# Fitting a nanobody to a bacterial DUF4325 protein

The surface this nanobody covers on a bacterial DUF4325 domain-containing protein is mostly helical. It mixes charged side chains, both acidic and basic, with polar glutamines and nonpolar patches of methionine, alanine, proline and isoleucine.

Target sequence: MRVDISKFGESLLSRPAGREAALALQANVLRDLKEGELIELDFGKVLVLTPSWADEFLTMLHAQYGKRIKILPSDNPSVQLTLKTIGEPVPV

Starting nanobody: QLQLVESGGGLVQAGGSLRLSCTASGSASKSGWFRQGPGKEREFVAVINVDDGFTYYVDSVKGRFTISRDNAKNTLYLQMNSLKSEDTAVYYCAAKPNLFFYNWYWGKGTRVTVSS

Structure prediction before any mutation:
Amino acid sequence: MRVDISKFGESLLSRPAGREAALALQANVLRDLKEGELIELDFGKVLVLTPSWADEFLTMLHAQYGKRIKILPSDNPSVQLTLKTIGEPVPV
Amino acid sequence: QLQLVESGGGLVQAGGSLRLSCTASGSASKSGWFRQGPGKEREFVAVINVDDGFTYYVDSVKGRFTISRDNAKNTLYLQMNSLKSEDTAVYYCAAKPNLFFYNWYWGKGTRVTVSS
């Protein structure tokens, strides 16, 4: 299942917004996730991503789905730096 | 280095209750509990954010477990009710010391065994 993260906004800045995005994603999109299905997070259209938003969002997704969370490669420096800052593997 | 010491583990019958405690050597912005069952990977259980009190639980424990914190004692709690055999695990306290530190510090763990 591929998730376009820019649907939550092009500038993803605050912990409360990251929390709301994770809750909305789980309730509306991931409710129908099939057994063993990967969740592919696509940041390709995100312009700005902060560590605060990403830490809150990804902490909550990892809590429920664990290794089923896969982050797709992005060439945006804001996304790459943020993922590195919060300790996520940066996809190439 | 933030140090975390868990206590309160033990043997309990299914349907019973336990309360886990975790004392931290310093402040934390986010605190939580993880667990590792026999032959399984470590999994998330619950988290609490210090600044607004927000709590979040894995679905398998929601409604049965309650995370809380005592700021005066710098102590994290996990109240575990209606315990099931699948709750058998080593329970780890975890914390992030501030909002700009994104890796978890871990305690040594406390063992919980739920007998049928």
């Amino acid at each position: 299942m591929r998730v376009d993260i820019s649907k939550f906004g092009e500038s993803l800045l605050s912990r409360p917004a990251g929390r709301e995005a994770a809750l909305a994603l789980q309730a509306n999109v991931l409710r129908d996730l099939k057994e063993g299905e990967l969740i592919e997070l696509d940041f390709g259209k995100v312009l700005v991503l902060t560590p605060s938003w990403a830490d809150e969002f990804l902490t909550m997704l990892h809590a429920q789905y664990g290794k089923r969370i896969k982050i797709l490669p992005s060439d945006n420096p804001s996304v790459q730096l943020t993922l590195k800052t919060i300790g996520e593997p940066v996809p190439v | 280095q933030l140090q975390l010491v868990e206590s309160g583990g033990g043997l309990v019958q299914a349907g019973g209750s336990l309360r886990l405690s975790c004392t931290a050597s310093g402040s934390a912005s986010k605190s939580g509990w993880f667990r590792q069952g026999p032959g399984k990977e470590r999994e998330f259980v619950a988290v609490i954010n210090v600044d607004d009190g927000f709590t979040y639980y894995v679905d398998s424990v929601k409604g049965r477990f309650t995370i809380s914190r005592d700021n005066a004692k710098n102590t994290l709690y996990l109240q575990m009710n209606s315990l099931k055999s699948e709750d058998t695990a080593v329970y780890y306290c975890a914390a992030k010391p501030n909002l700009f530190f994104y890796n978890w510090y871990w305690g040594k763990g406390t063992r919980v065994t739920v007998s049928s």

All structures and binding effects described here are computed, with none measured. Residues are numbered sequentially along each chain, without an antibody numbering scheme. Each variant is made from the running best and compared with it.

## The surfaces around target Gln64 and Arg15

How does Y56V change affinity for the target? It probably lowers it. Binder Tyr56 hydrogen-bonds to target Gln26 and Gln64 while resting against Met60, Ala63 and Gln64. With valine, the binder has no reliably predicted position, plausibly because this short side chain lacks both the ring's reach and its hydroxyl.

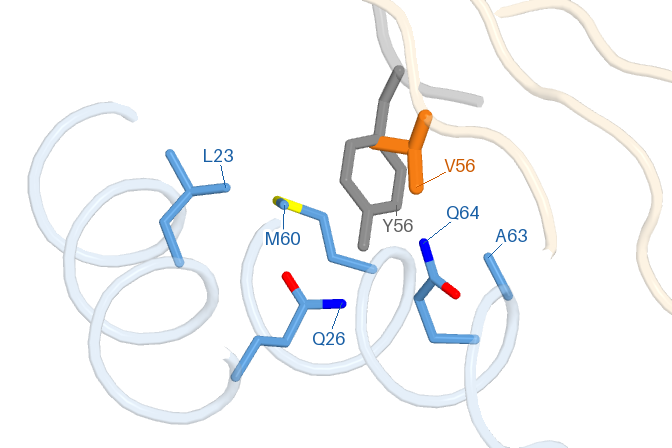
Y56V is shown near target Gln26, Met60, Ala63 and Gln64, with the old side chain gray, the new one orange and target residues blue. Dashes in these pictures mark polar contacts in a single prediction; the text goes by what most predictions agree on, which may be fewer bonds.

Would you expect S29Y to improve, impair or maintain binding? It likely improves it. Binder Ser29 makes no lasting contact, whereas tyrosine hydrogen-bonds to target Arg15 and Asp55, apparently by carrying a hydroxyl farther out. Binder Lys30 also no longer sits close to the like charge of target Arg15. S29Y is carried forward.

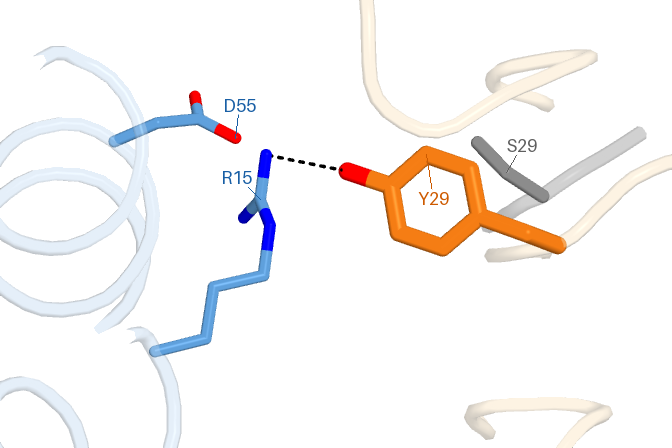
S29Y is shown beside target Arg15 and Asp55.

## In and around the patch at target Pro51 and Asp55

How, does F54Q/Y102S change binding? It sharply erodes predicted binding. Binder Phe54 lies against target Arg19 and Met60, and binder Tyr102 against target Pro51, Asp55, Thr85 and Ile86. With smaller polar groups replacing both rings, no convincing complex emerges. Lost packing is a likely cause, though neither substitution can be singled out.

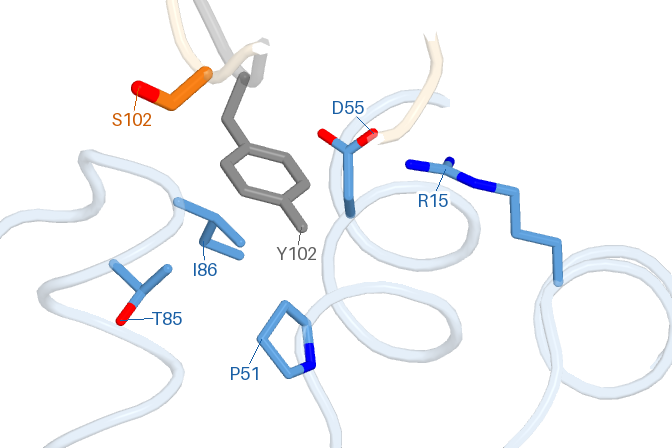
Y102S is overlaid on the earlier pose near target Pro51, Asp55, Thr85 and Ile86.

Is L99Q/Y102V harmful or helpful to the complex? It is predicted to be very harmful. Binder Leu99 presses on target Arg15 and hydrogen-bonds to it through the backbone. Glutamine could keep a backbone bond, but valine is unlikely to span the patch that Tyr102 covers. The variant cannot be placed reliably, so this remains an inference.

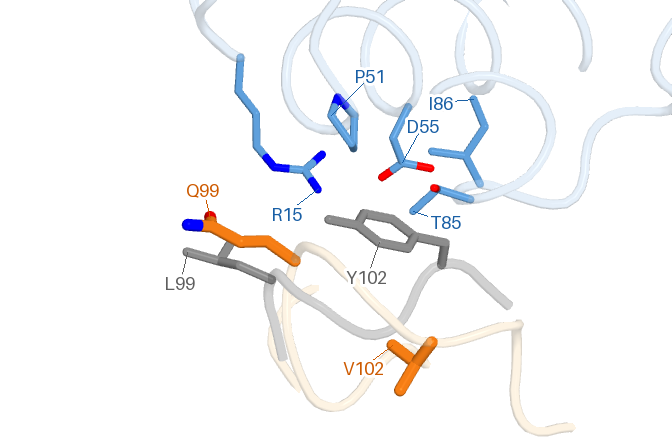
L99Q/Y102V is overlaid on the earlier pose near target Arg15, Pro51, Asp55 and Ile86.

Does Y29R hurt binding? Yes, it is expected to hurt badly. The binder gives up the tyrosine that bonds to target Arg15 and Asp55, and its position becomes uncertain. Arginine might pair with the aspartate, but repulsion from Arg15 may outweigh that.

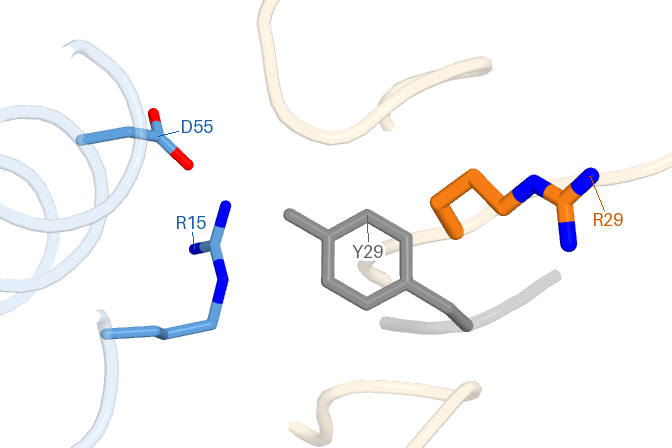
Y29R is shown beside target Arg15 and Asp55.

Does K30L/Y102W compromise binding relative to the running best? Yes, severely, in the prediction. Leucine cannot keep binder Lys30's salt bridge to target Glu56, and tryptophan may be too bulky for the site of binder Tyr102. Either could explain why no dependable arrangement appears.

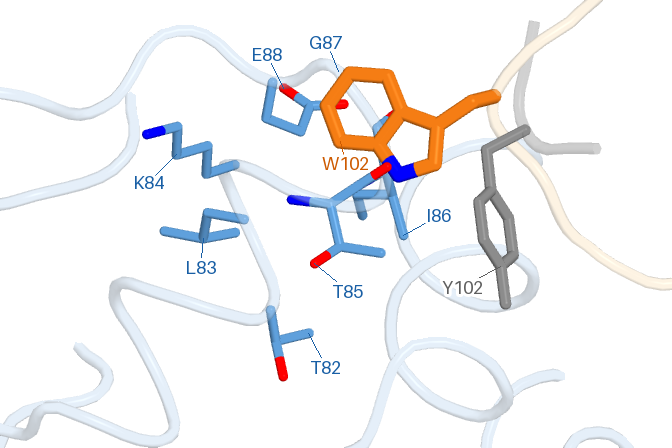
Y102W is overlaid on the earlier pose beside the target stretch from Thr82 to Glu88.

What does D51G/Y102F do to affinity? It probably lowers it. Phenylalanine covers the same target residues as binder Tyr102, and binder position 51 has no stable contact before or after. Binder Lys30 again approaches target Arg15, which may be unfavorable. The contacts do not reveal whether the missing hydroxyl or glycine's flexibility matters.

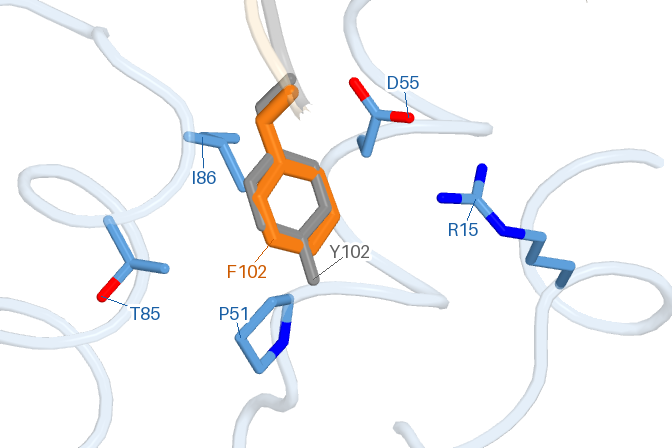
Y102F is shown against target Pro51, Asp55, Thr85 and Ile86.

Should Y102G improve, impair or maintain binding? It likely impairs it. Binder position 102 loses its hold on the target, and the nanobody shifts. Binder Lys30 trades its salt bridge with target Glu56 for one with Asp55 and a hydrogen bond to Thr59, while binder Phe34 meets target Val90. These gains seem not to offset the missing ring, especially as binder Phe54 leaves target Met60 and binder Tyr56 loses its bond to target Gln26.

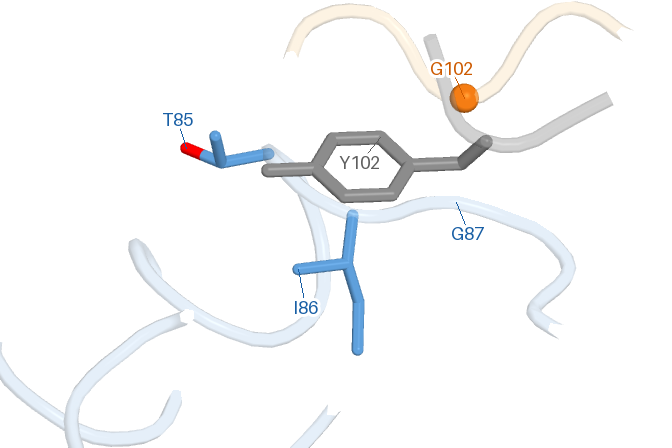
Y102G is shown near target Thr85, Ile86 and Gly87, with the old binder overlaid on the new pose.

Briefly, how does Y29L/L99F change binding? It greatly erodes modelled binding. Leucine at binder position 29 cannot reproduce tyrosine's hydrogen bonds, and phenylalanine at 99 might crowd target Arg15. No trustworthy structure results, and the effects cannot be separated.

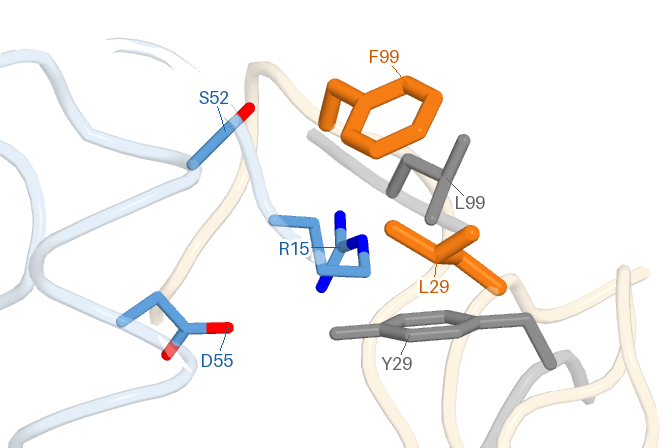
Y29L/L99F is shown near target Arg15, Ser52 and Asp55.

Is D52W/Y102L helpful or harmful? It is computed to be very harmful. The binder loses both the charge that pairs its Asp52 with target Arg19 and the flat ring at position 102. Either loss could account for its failure to settle into a clear position.

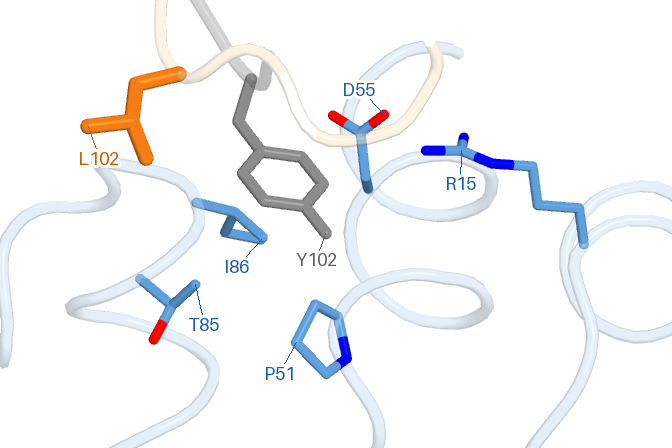
Y102L is overlaid on the earlier pose near target Pro51, Asp55, Thr85 and Ile86.

Does Y102H hurt binding? Yes, predicted binding falls steeply. Histidine is smaller and more polar than tyrosine, so it may suit target Pro51 and Ile86 poorly, and no well-defined complex forms in the model. The contacts do not explain why it fares worse than glycine.

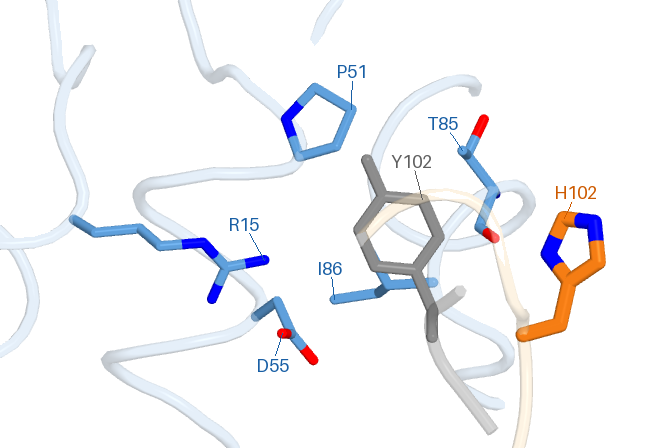
Y102H is overlaid on the earlier pose near target Pro51, Asp55, Thr85 and Ile86.

## The helical face at target Arg19, Glu56 and Thr59

Does N49E/K96H compromise binding? Yes, the prediction is far below the running best. Binder Asn49 only grazes target Arg19 and Glu56, while binder Lys96 forms a salt bridge with target Asp55. The variant's placement is uncertain, perhaps because glutamate is repelled by Glu56, or because mostly neutral histidine cannot sustain the bridge.

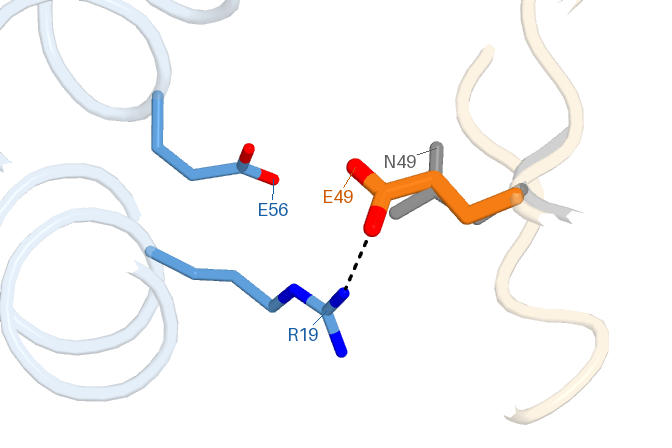
N49E is shown beside target Arg19 and Glu56.

How does F54Q/Y56L change affinity? It probably lowers it a great deal. Both binder rings rest on target Met60, and Tyr56 also bonds to target Gln26 and Gln64. Without them no reliable binding mode appears, suggesting that this surface favors broad aromatic side chains.

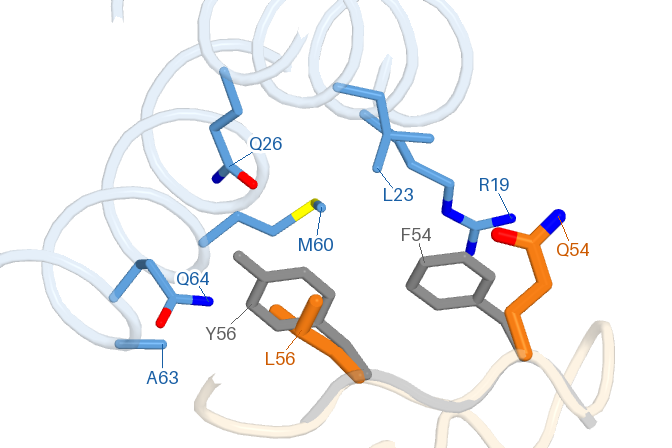
F54Q/Y56L is overlaid on the earlier pose near target Arg19, Gln26, Met60 and Gln64.

Would K96N alone improve, impair or maintain binding? It likely impairs it severely. Short, neutral asparagine cannot replace binder Lys96's salt bridge to target Asp55, and the complex becomes ill-defined. This single substitution points to a need for a long, positive side chain here.

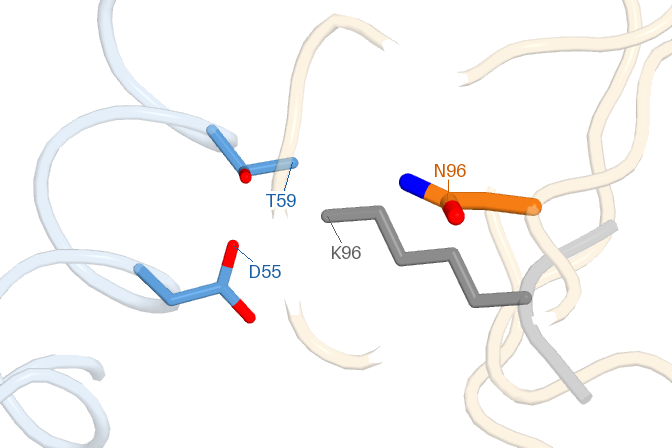
K96N is shown near target Asp55 and Thr59.

In short, what does N49Q/F101S do to binding? It boosts predicted binding. Where binder Asn49 only brushes the target, the longer Gln49 hydrogen-bonds to target Arg19. Ser101 lightly touches target Asp55, replacing a phenylalanine with no consistent contact, and binder Phe54 gains packing against target Leu23. The hydrogen bond is a plausible contributor, but the credit belongs to the pair, and both are carried forward.

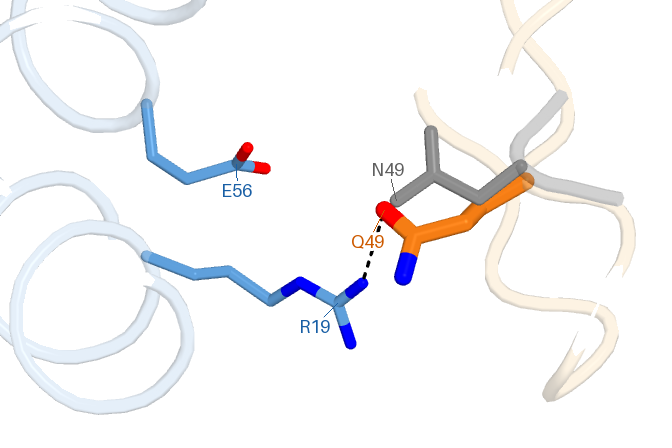
N49Q is shown beside target Arg19 and Glu56.

## The binder loop beside target Arg15

Is K96R/L99H harmful or helpful to the complex? It is predicted to be helpful. Binder Arg96 keeps the salt bridge to target Asp55 and adds a hydrogen bond to Thr59, which may outweigh its closeness to the positive target Arg15. His99 preserves leucine's packing and backbone bond with Arg15. Both substitutions join the running best, their separate effects unknown.

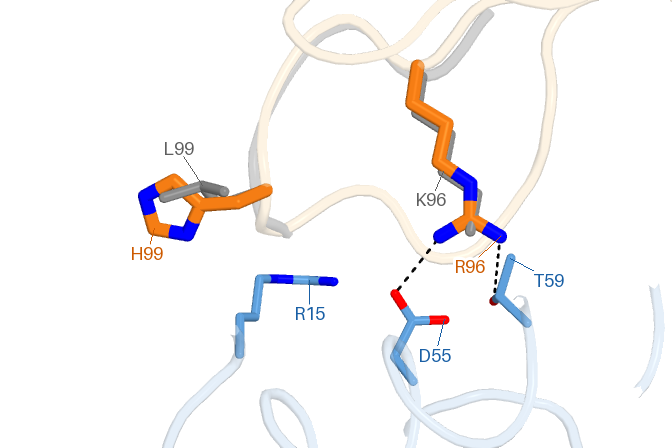
K96R/L99H is shown near target Arg15, Asp55 and Thr59.

Does H99Q hurt binding? No, predicted binding is essentially unchanged. Glutamine loses the packing against target Arg15 but retains the backbone hydrogen bond, so that packing seems dispensable here. This hints that valine was the larger problem in L99Q/Y102V, although the surrounding sequence differs. The running best keeps His99.

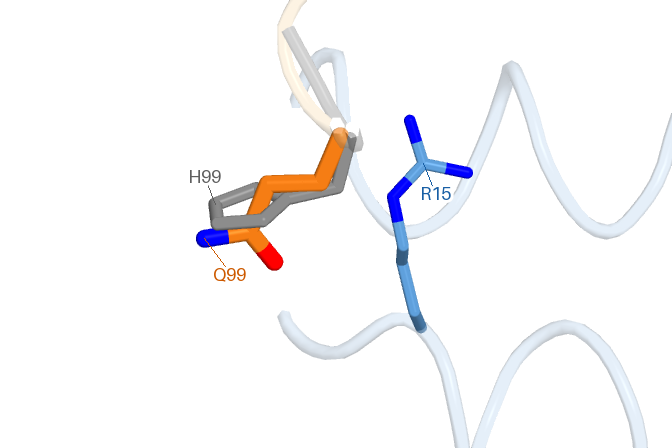
H99Q is shown beside target Arg15.

## The whole interface

The best design overall carries S29Y/N49Q/K96R/L99H/F101S. It is predicted to bind far better than the start, with a confidently modelled interface.

Final nanobody: QLQLVESGGGLVQAGGSLRLSCTASGSAYKSGWFRQGPGKEREFVAVIQVDDGFTYYVDSVKGRFTISRDNAKNTLYLQMNSLKSEDTAVYYCAARPNHFSYNWYWGKGTRVTVSS

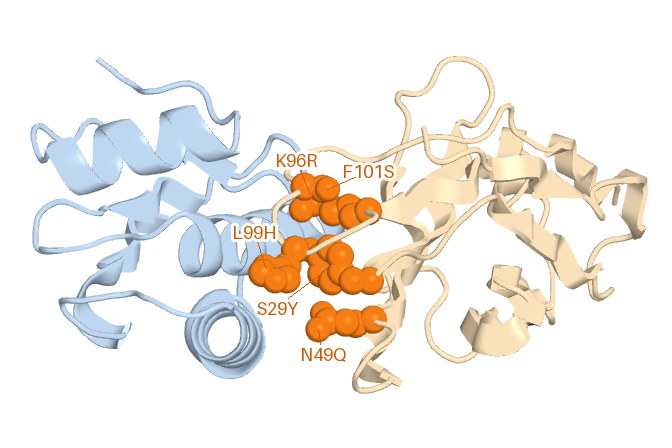
The final complex is shown with the target pale blue, the binder pale orange and the side chains that differ from the start as orange spheres.

The predictions favor a binder with aromatic rings on the nonpolar patches. Its Tyr102 covers target Pro51, Asp55, Thr85 and Ile86, its Phe54 lies on target Arg19 and Met60, and its Tyr56 combines packing on target Met60 and Ala63 with hydrogen bonds to Gln26 and Gln64.

Around these rings, they favor polar side chains that can reach their partners: binder Tyr29 for target Arg15, probably binder Gln49 for target Arg19, and a long positive residue at 96, arginine in the best design, for target Asp55. Binder Lys30, Glu41 and Asp52 retain salt bridges to target Glu56, Lys67 and Arg19, respectively, though none is tested alone. Position 99 bonds through its backbone and accepts histidine or glutamine.

The predictions argue against shrinking the binder's Tyr56, replacing its Tyr102, removing the charge at position 96, or placing arginine at position 29 beside the target's own Arg15.